Design review of a minibinder against an Actinomycetes YCII-related domain-containing protein

Target sequence: MSQYLILLYEDEGAYANAGQDVMNEVLQAHTTFGEKNASAVQGGNGLEPTGSATSIRSDGAGGFTVTDGPFAETKEALGGYYLVDAADLDEAIAIAKQVPARFGGVEVRPIMVFS

Starting binder sequence: SELEKAAKTVKDIVEKKLGDDKESRKIRKLLKKTMQGMGFSRLLSYVAKDPKKVEEFANGFYNILKDVVKKQ

In silico complex, binder last:
């Protein structure tokens, strides 16, 4: 078993204009995903919107630049993640295809193992 | 925070609809699990400032939990 992050990227503005029917569909899809994949999913969290983010960069002289906002400005911003166990990347991708991403998509990233 | 207050309101609304029967126990278990998940918190955050929409969200959420439990 290996571990993978499934990173959800979505257009934050699209949900602001979505109706209740869209909200219900997406919520039901997340609920169904969690039930179908309960043994594989080890954790996951939604993130606050990018307006809550703080970015910190080394300045190369022992100091830091601290700015409000996400590290990279994108139309589809990082909004949440799942941590999953899977036998291999193919299984992790099959799980990730089940994650609802109505206004964006998901990225599968293997977690390094050091032993 | 507004999200934390909204989540408590959703939980309270759903809990009021539940009794002590087998279906209610399954719904309560799924409620606890789903509220810890990414989908719930992210979607609730979009309506957390509007009490009417939080109530609508809670009613929709209850129906979803019922449907998922029913398919089990």
């Amino acid at each position: 078993m290996s571990q993978y992050l499934i990173l959800l990227y979505e257009d934050e503005g699209a949900y602001a204009n979505a109706g209740q029917d869209v909200m219900n569909e997406v919520l039901q899809a997340h609920t169904t995903f969690g039930e179908k994949n309960a043994s594989a999913v080890q954790g996951g969290n939604g993130l606050e919107p990018t307006g809550s983010a703080t970015s910190i960069r080394s300045d190369g002289a022992g100091g830091f630049t601290v700015t409000d906002g996400p590290f990279a400005e994108t139309k589809e911003a990082l909004g949440g993640y799942y941590l999953v166990d899977a036998a291999d990347l193919d299984e992790a991708i099959a799980i990730a295809k089940q994650v609802p991403a109505r206004f964006g998509g998901v990225e599968v990233r293997p977690i390094m193992v050091f032993s | 925070s507004e999200l934390e207050k909204a989540a408590k309101t959703v939980k309270d609304i759903v809990e009021k609809k539940l009794g002590d029967d087998k279906e209610s126990r399954k719904i309560r278990k799924l409620l606890k699990k789903t509220m810890q998940g990414m989908g719930f918190s992210r979607l609730l955050s979009y309506v957390a400032k509007d009490p009417k929409k939080v109530e609508e969200f809670a009613n929709g959420f209850y129906n979803i939990l019922k449907d998922v439990v029913k398919k089990q």

All structures and binding effects described here are computed predictions, with no experimental measurement behind them.

Round 1 makes the binder substitution L43->M, which scores level with the starting design, so that design remains the parent. From helix 3, both side chains lie against target Y15, M23, V26 and L27. This hydrophobic patch seems to accept either of these similarly sized nonpolar residues.

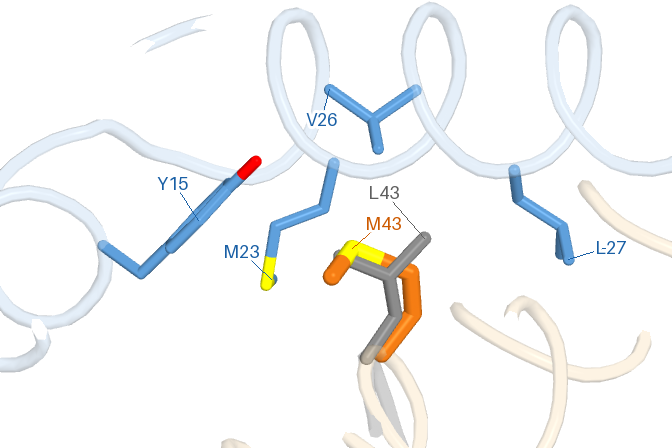
L43->M beside target Y15, M23, V26 and L27, with the old side chain gray, the new one orange and target residues blue. Here and below, any dashes link polar atoms that lie close in one sampled model; the description keeps to bonds found in a majority of the models.

Round 2 pairs K33->G with L65->I, and predicted affinity decreases. Glycine removes the salt bridge from binder helix 2 to target E35, while position 65 only grazes target T31 before and after. The lost charge pair and glycine's poor helix propensity are plausible causes, though neither substitution is tested alone.

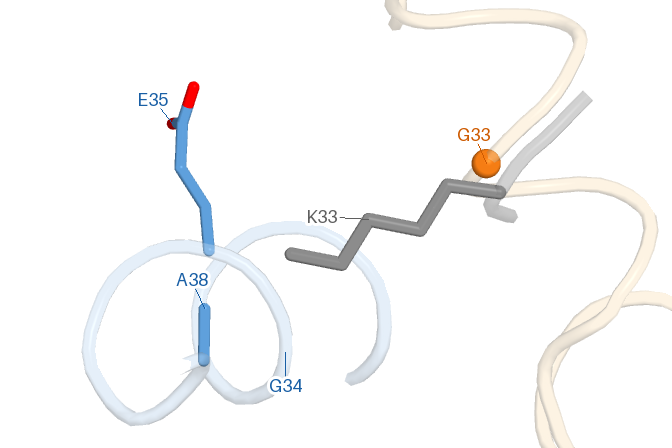
K33->G with target G34, E35 and A38.

Round 3, L30->Y with I64->M, scores below the parent. Tyrosine keeps leucine's contact with target E35, and methionine retains target L27, Q28 and T31 but loses N24. Binder K33 also loses its salt bridge and T34 its packing, suggesting that the new side chains disturb how helix 2 sits.

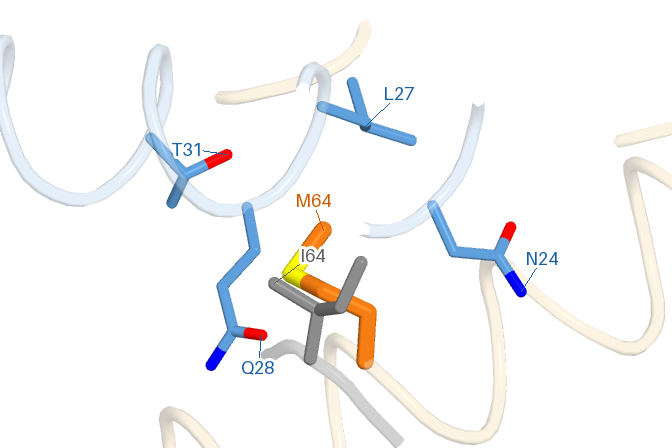
I64->M with target N24, L27, Q28 and T31.

In round 4, T34->P is predicted to destabilize the complex. Threonine rests against target T31, whereas proline finds no lasting partner, and binder L30 parts from target E35. Proline lacks a backbone amide hydrogen and probably distorts this part of helix 2.

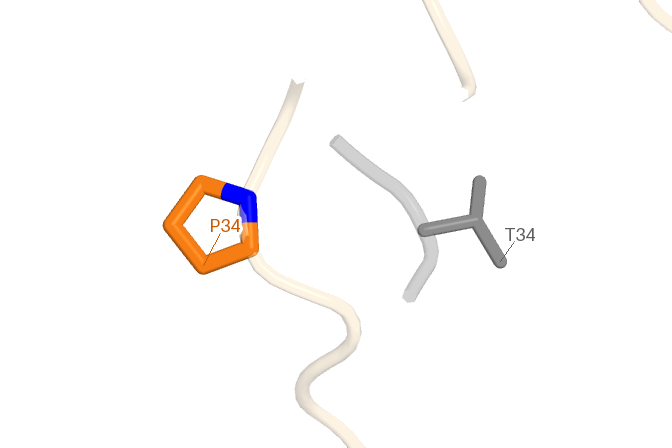
T34->P, with the old binder overlaid on the new pose and no target residue near enough to draw.

Round 5 combines G39->Q and F57->I and scores far below the parent. Binder G39 sits just within reach of target L27, H30 and Y82, and binder F57 leans on target L27. The variant cannot be placed reliably, so crowding at 39 and lost aromatic packing at 57 remain conjectures.

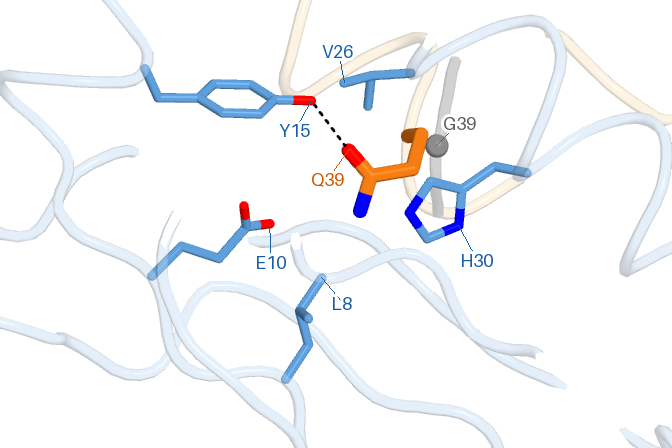
G39->Q with target L8, E10, Y15, V26 and H30.

With L30->F and F61->N in round 6, predicted affinity decreases sharply. In the parent, these positions touch target E35 and L27 respectively, but the variant has no dependable binding geometry to compare. A polar amide at 61 may be a poor partner for the target's leucine, although the bulkier residue at 30 could also contribute.

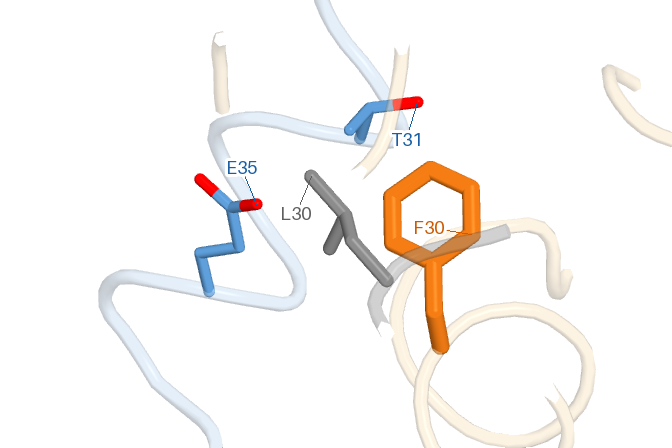
L30->F with target T31 and E35.

Round 7 tries L30->E and L43->S, which together are predicted to destabilize the complex. Glutamate puts a negative charge beside target E35, and the salt bridge from binder K33 disappears. Serine hydrogen-bonds to target Y15 but gives up leucine's packing across the hydrophobic patch. Both repulsion and lost burial are likely costs.

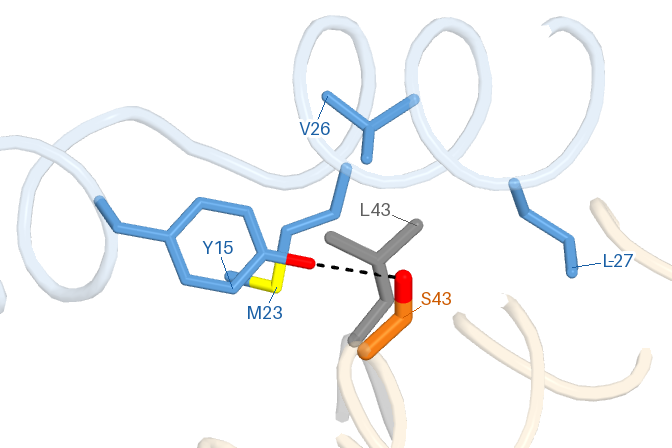
L43->S with target Y15, M23, V26 and L27.

Round 8, G39->N with Y46->V, scores below the parent. Asparagine gains packing and a hydrogen bond with target H30, while valine keeps target M23 but no longer reaches Y15. Binder T34 also leaves target T31. The new contacts apparently fail to repay these losses.

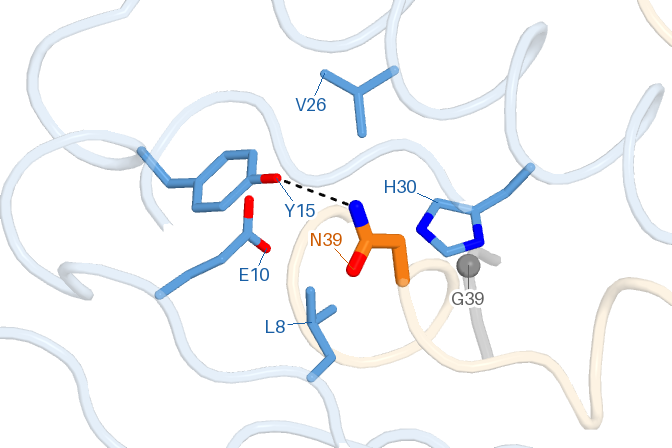
G39->N with target L8, E10, Y15, V26 and H30.

In round 9, D20->K leaves predicted affinity essentially unchanged and is not kept. This binder loop position has no persistent target contact with either charge, which probably explains its tolerance.

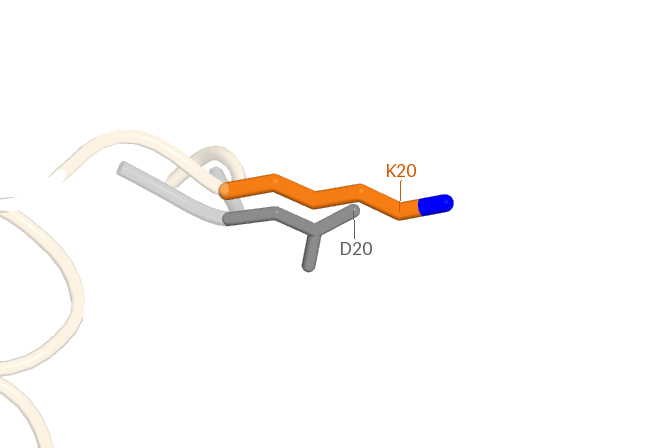
D20->K, with no target residue close enough to show.

Round 10 introduces M38->P, and predicted affinity increases, making this the new parent. Proline keeps methionine's contacts with target L8, N45, G80 and Y82, and trades H30 and G46 for G44 and Y81. Binder K33 exchanges its salt bridge for hydrogen bonds to the backbone of target A38 and V41, and binder L30 reaches target T31. Position 38 begins helix 3, where proline is well tolerated, so its rigid ring may steady the helix while fitting against the target's strands.

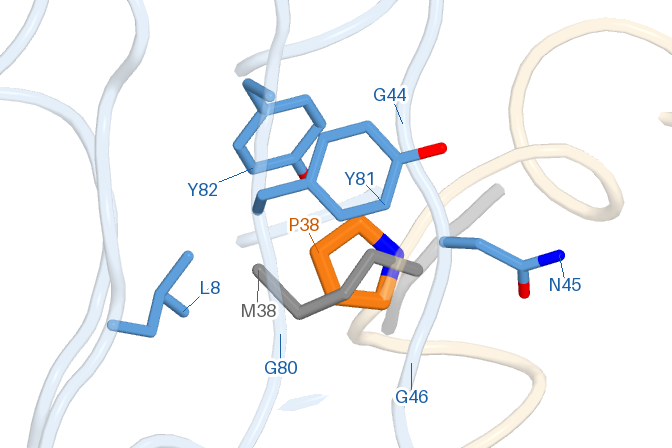
M38->P with target L8, G44, N45, G46, G80, Y81 and Y82.

Round 11 couples G37->H with the reversion P38->M and scores below the parent. Methionine resumes its earlier contacts, and binder K33 returns from the target backbone to its salt bridge. The loop glycine skims target G44, N45, G46 and Y82, whereas histidine only brushes target G34. Losing proline could explain the result, leaving histidine's effect uncertain.

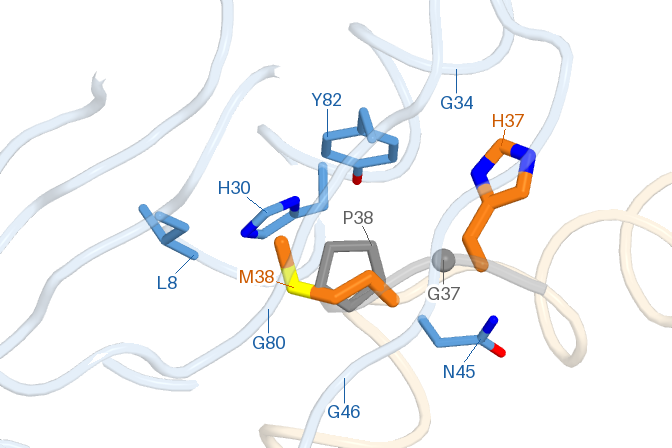
P38->M and G37->H with target L8, H30, G34, N45, G46, G80 and Y82.

Round 12 brings G39->L and F61->V, and predicted affinity decreases. Leucine reaches target L8 and H30, and valine still touches target L27. However, binder K33 again swaps its backbone hydrogen bonds for the salt bridge, and binder T34 loses target T31. Added bulk at 39, reduced bulk at 61, or both may shift the binder's seating.

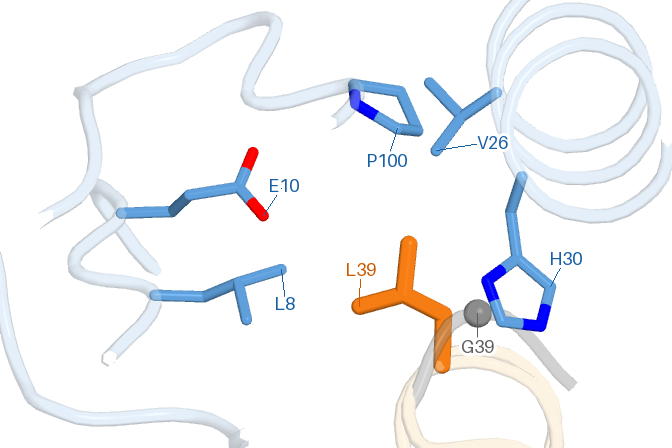
G39->L with target L8, E10, V26, H30 and P100.

In round 13, F61->L alone is predicted to destabilize the complex. This helix 4 position still meets target L27, but binder K33, T34 and P38 lose contacts with target V41, T31 and Y81 respectively. In this parent, the larger ring may support packing elsewhere in the interface.

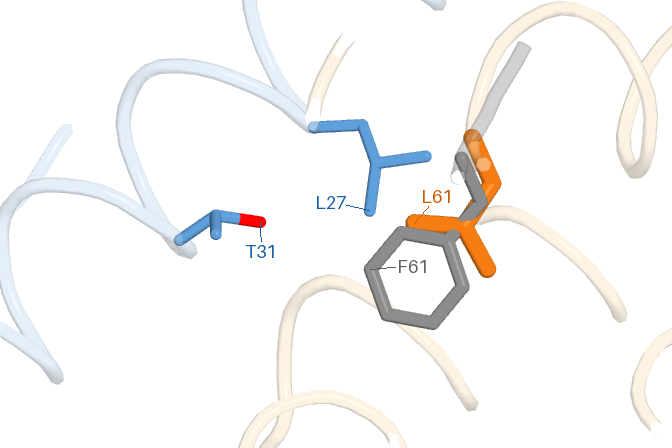
F61->L with target L27 and T31.

Round 14, M35->Q with F40->I, scores above the parent, and both are carried forward. Isoleucine settles against target L27, which phenylalanine only grazes, while neither residue at 35 holds a target contact. Binder Q36 gains a backbone-to-backbone hydrogen bond with target G46, although binder S41 loses its bond to target N45. Better nonpolar fit and an adjusted loop are both possible explanations.

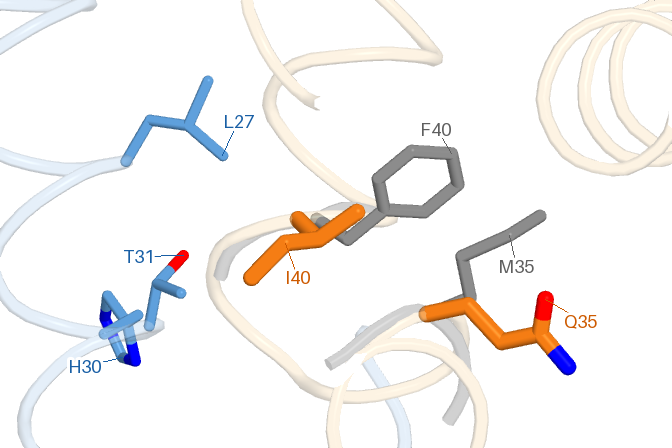
F40->I and M35->Q with target L27, H30 and T31.

Round 15 joins G60->N to F61->L. The pair is predicted to stabilize the complex and gives the new parent. Where glycine has no steady partner, asparagine lies against target N24 and hydrogen-bonds to it. Position 61 keeps target L27, binder I40 loses it, and binder T34 gains target T31. Since F61->L alone scores below an earlier parent, the gain probably depends on position 60, though the background has also changed.

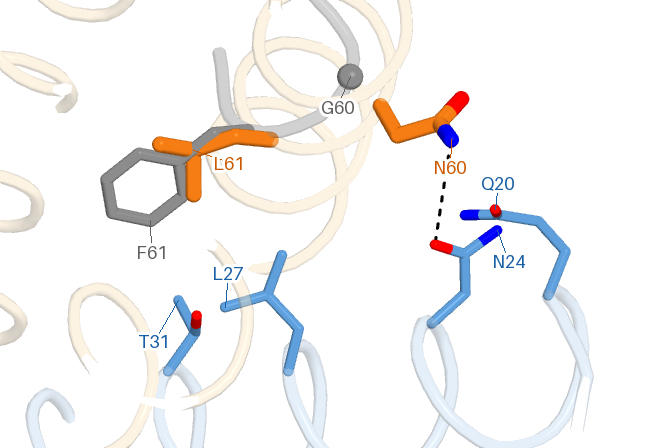
F61->L and G60->N with target Q20, N24, L27 and T31.

With Q35->M and F57->L in round 16, predicted affinity decreases steeply. Leucine only brushes target L27, where phenylalanine packs, and methionine loses glutamine's faint contact with target G44. Binder K33 also lets go of target G34 and A38. The ring at 57 may anchor helix 4, but its role cannot be separated from the reversion at 35.

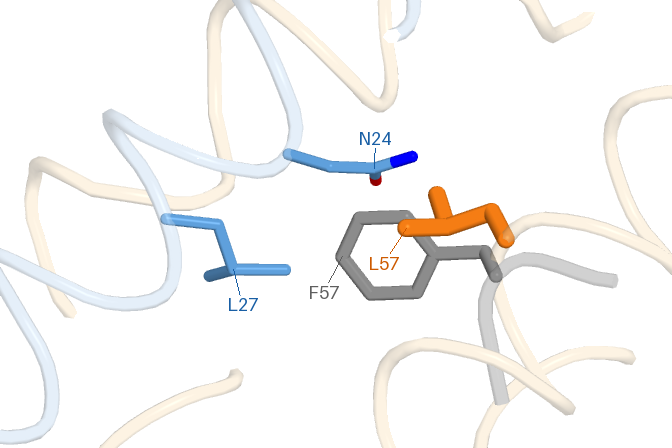
F57->L with target N24 and L27.

Round 17 tests N60->T, which scores about the same as the parent and is not adopted. Threonine stays against target N24 without the hydrogen bond, suggesting that filling this space matters more than the bond itself.

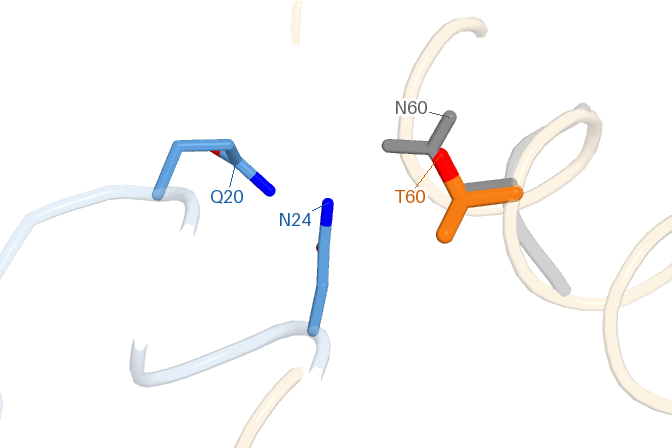
N60->T with target Q20 and N24.

Round 18 makes T34->L and Y46->L, with no appreciable change in predicted affinity, so the parent stands. Leucine at 34 adds target H30 to the T31 contact. Leucine at 46 keeps target Y15 and A16 but loses M23 and tyrosine's hydrogen bond to the target E12 backbone. The substitutions may each be neutral or may offset one another.

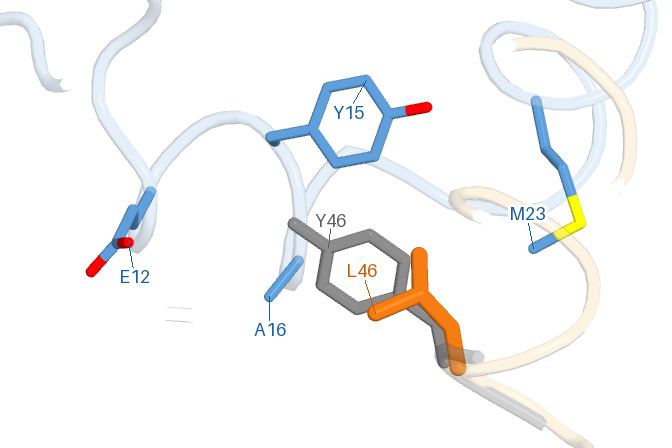
Y46->L with target E12, Y15, A16 and M23.

The best design is that of round 15, which carries M35->Q, M38->P, F40->I, G60->N and F61->L. It scores far above the starting design, and its interface is modelled with confidence.

Final binder sequence: SELEKAAKTVKDIVEKKLGDDKESRKIRKLLKKTQQGPGISRLLSYVAKDPKKVEEFANNLYNILKDVVKKQ

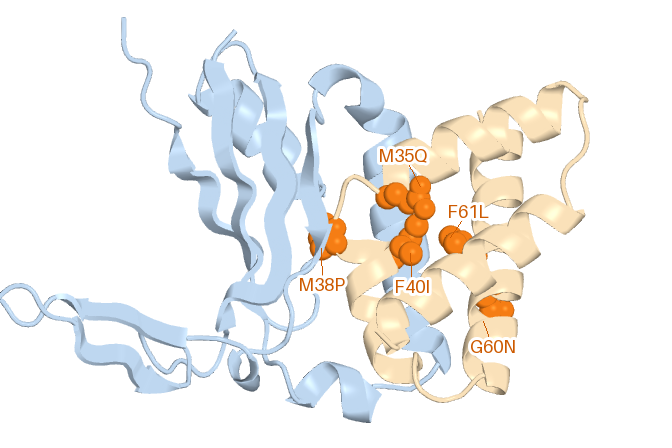
The final complex, with the target pale blue, the binder pale orange and side chains that differ from the start as orange spheres.

Against the target's strands, the predictions favor proline at binder position 38, the only substitution to score above its parent unaccompanied. It sits against target L8, H30, N45 and Y82. Around it, binder Q36 and G37 pair their backbones with target G44, binder S41 hydrogen-bonds to target N45, and binder R42 forms a salt bridge with target E10, though positions 36, 41 and 42 are never varied.

Along the target's helical surface from Y15 to T31, the predictions favor mostly nonpolar binder side chains: leucine or methionine at 43, tyrosine or possibly leucine at 46, phenylalanine at 57 and isoleucine at 64. Leucine at 61 is favored only in the later designs, where asparagine or threonine at 60 meets target N24. Binder Q35 and I40 are supported as a pair. On helix 2, the preferred arrangement has binder L30 beside target T31 and E35, and binder K33 reaching the backbone of target A38 and V41.

The predictions argue against proline at binder position 34. On the weaker evidence of paired substitutions, they also disfavor replacing glycine at 39, an acidic or aromatic residue at 30, losing the lysine at 33, a small polar residue at 43 or 61, and removing the aromatic ring at 57.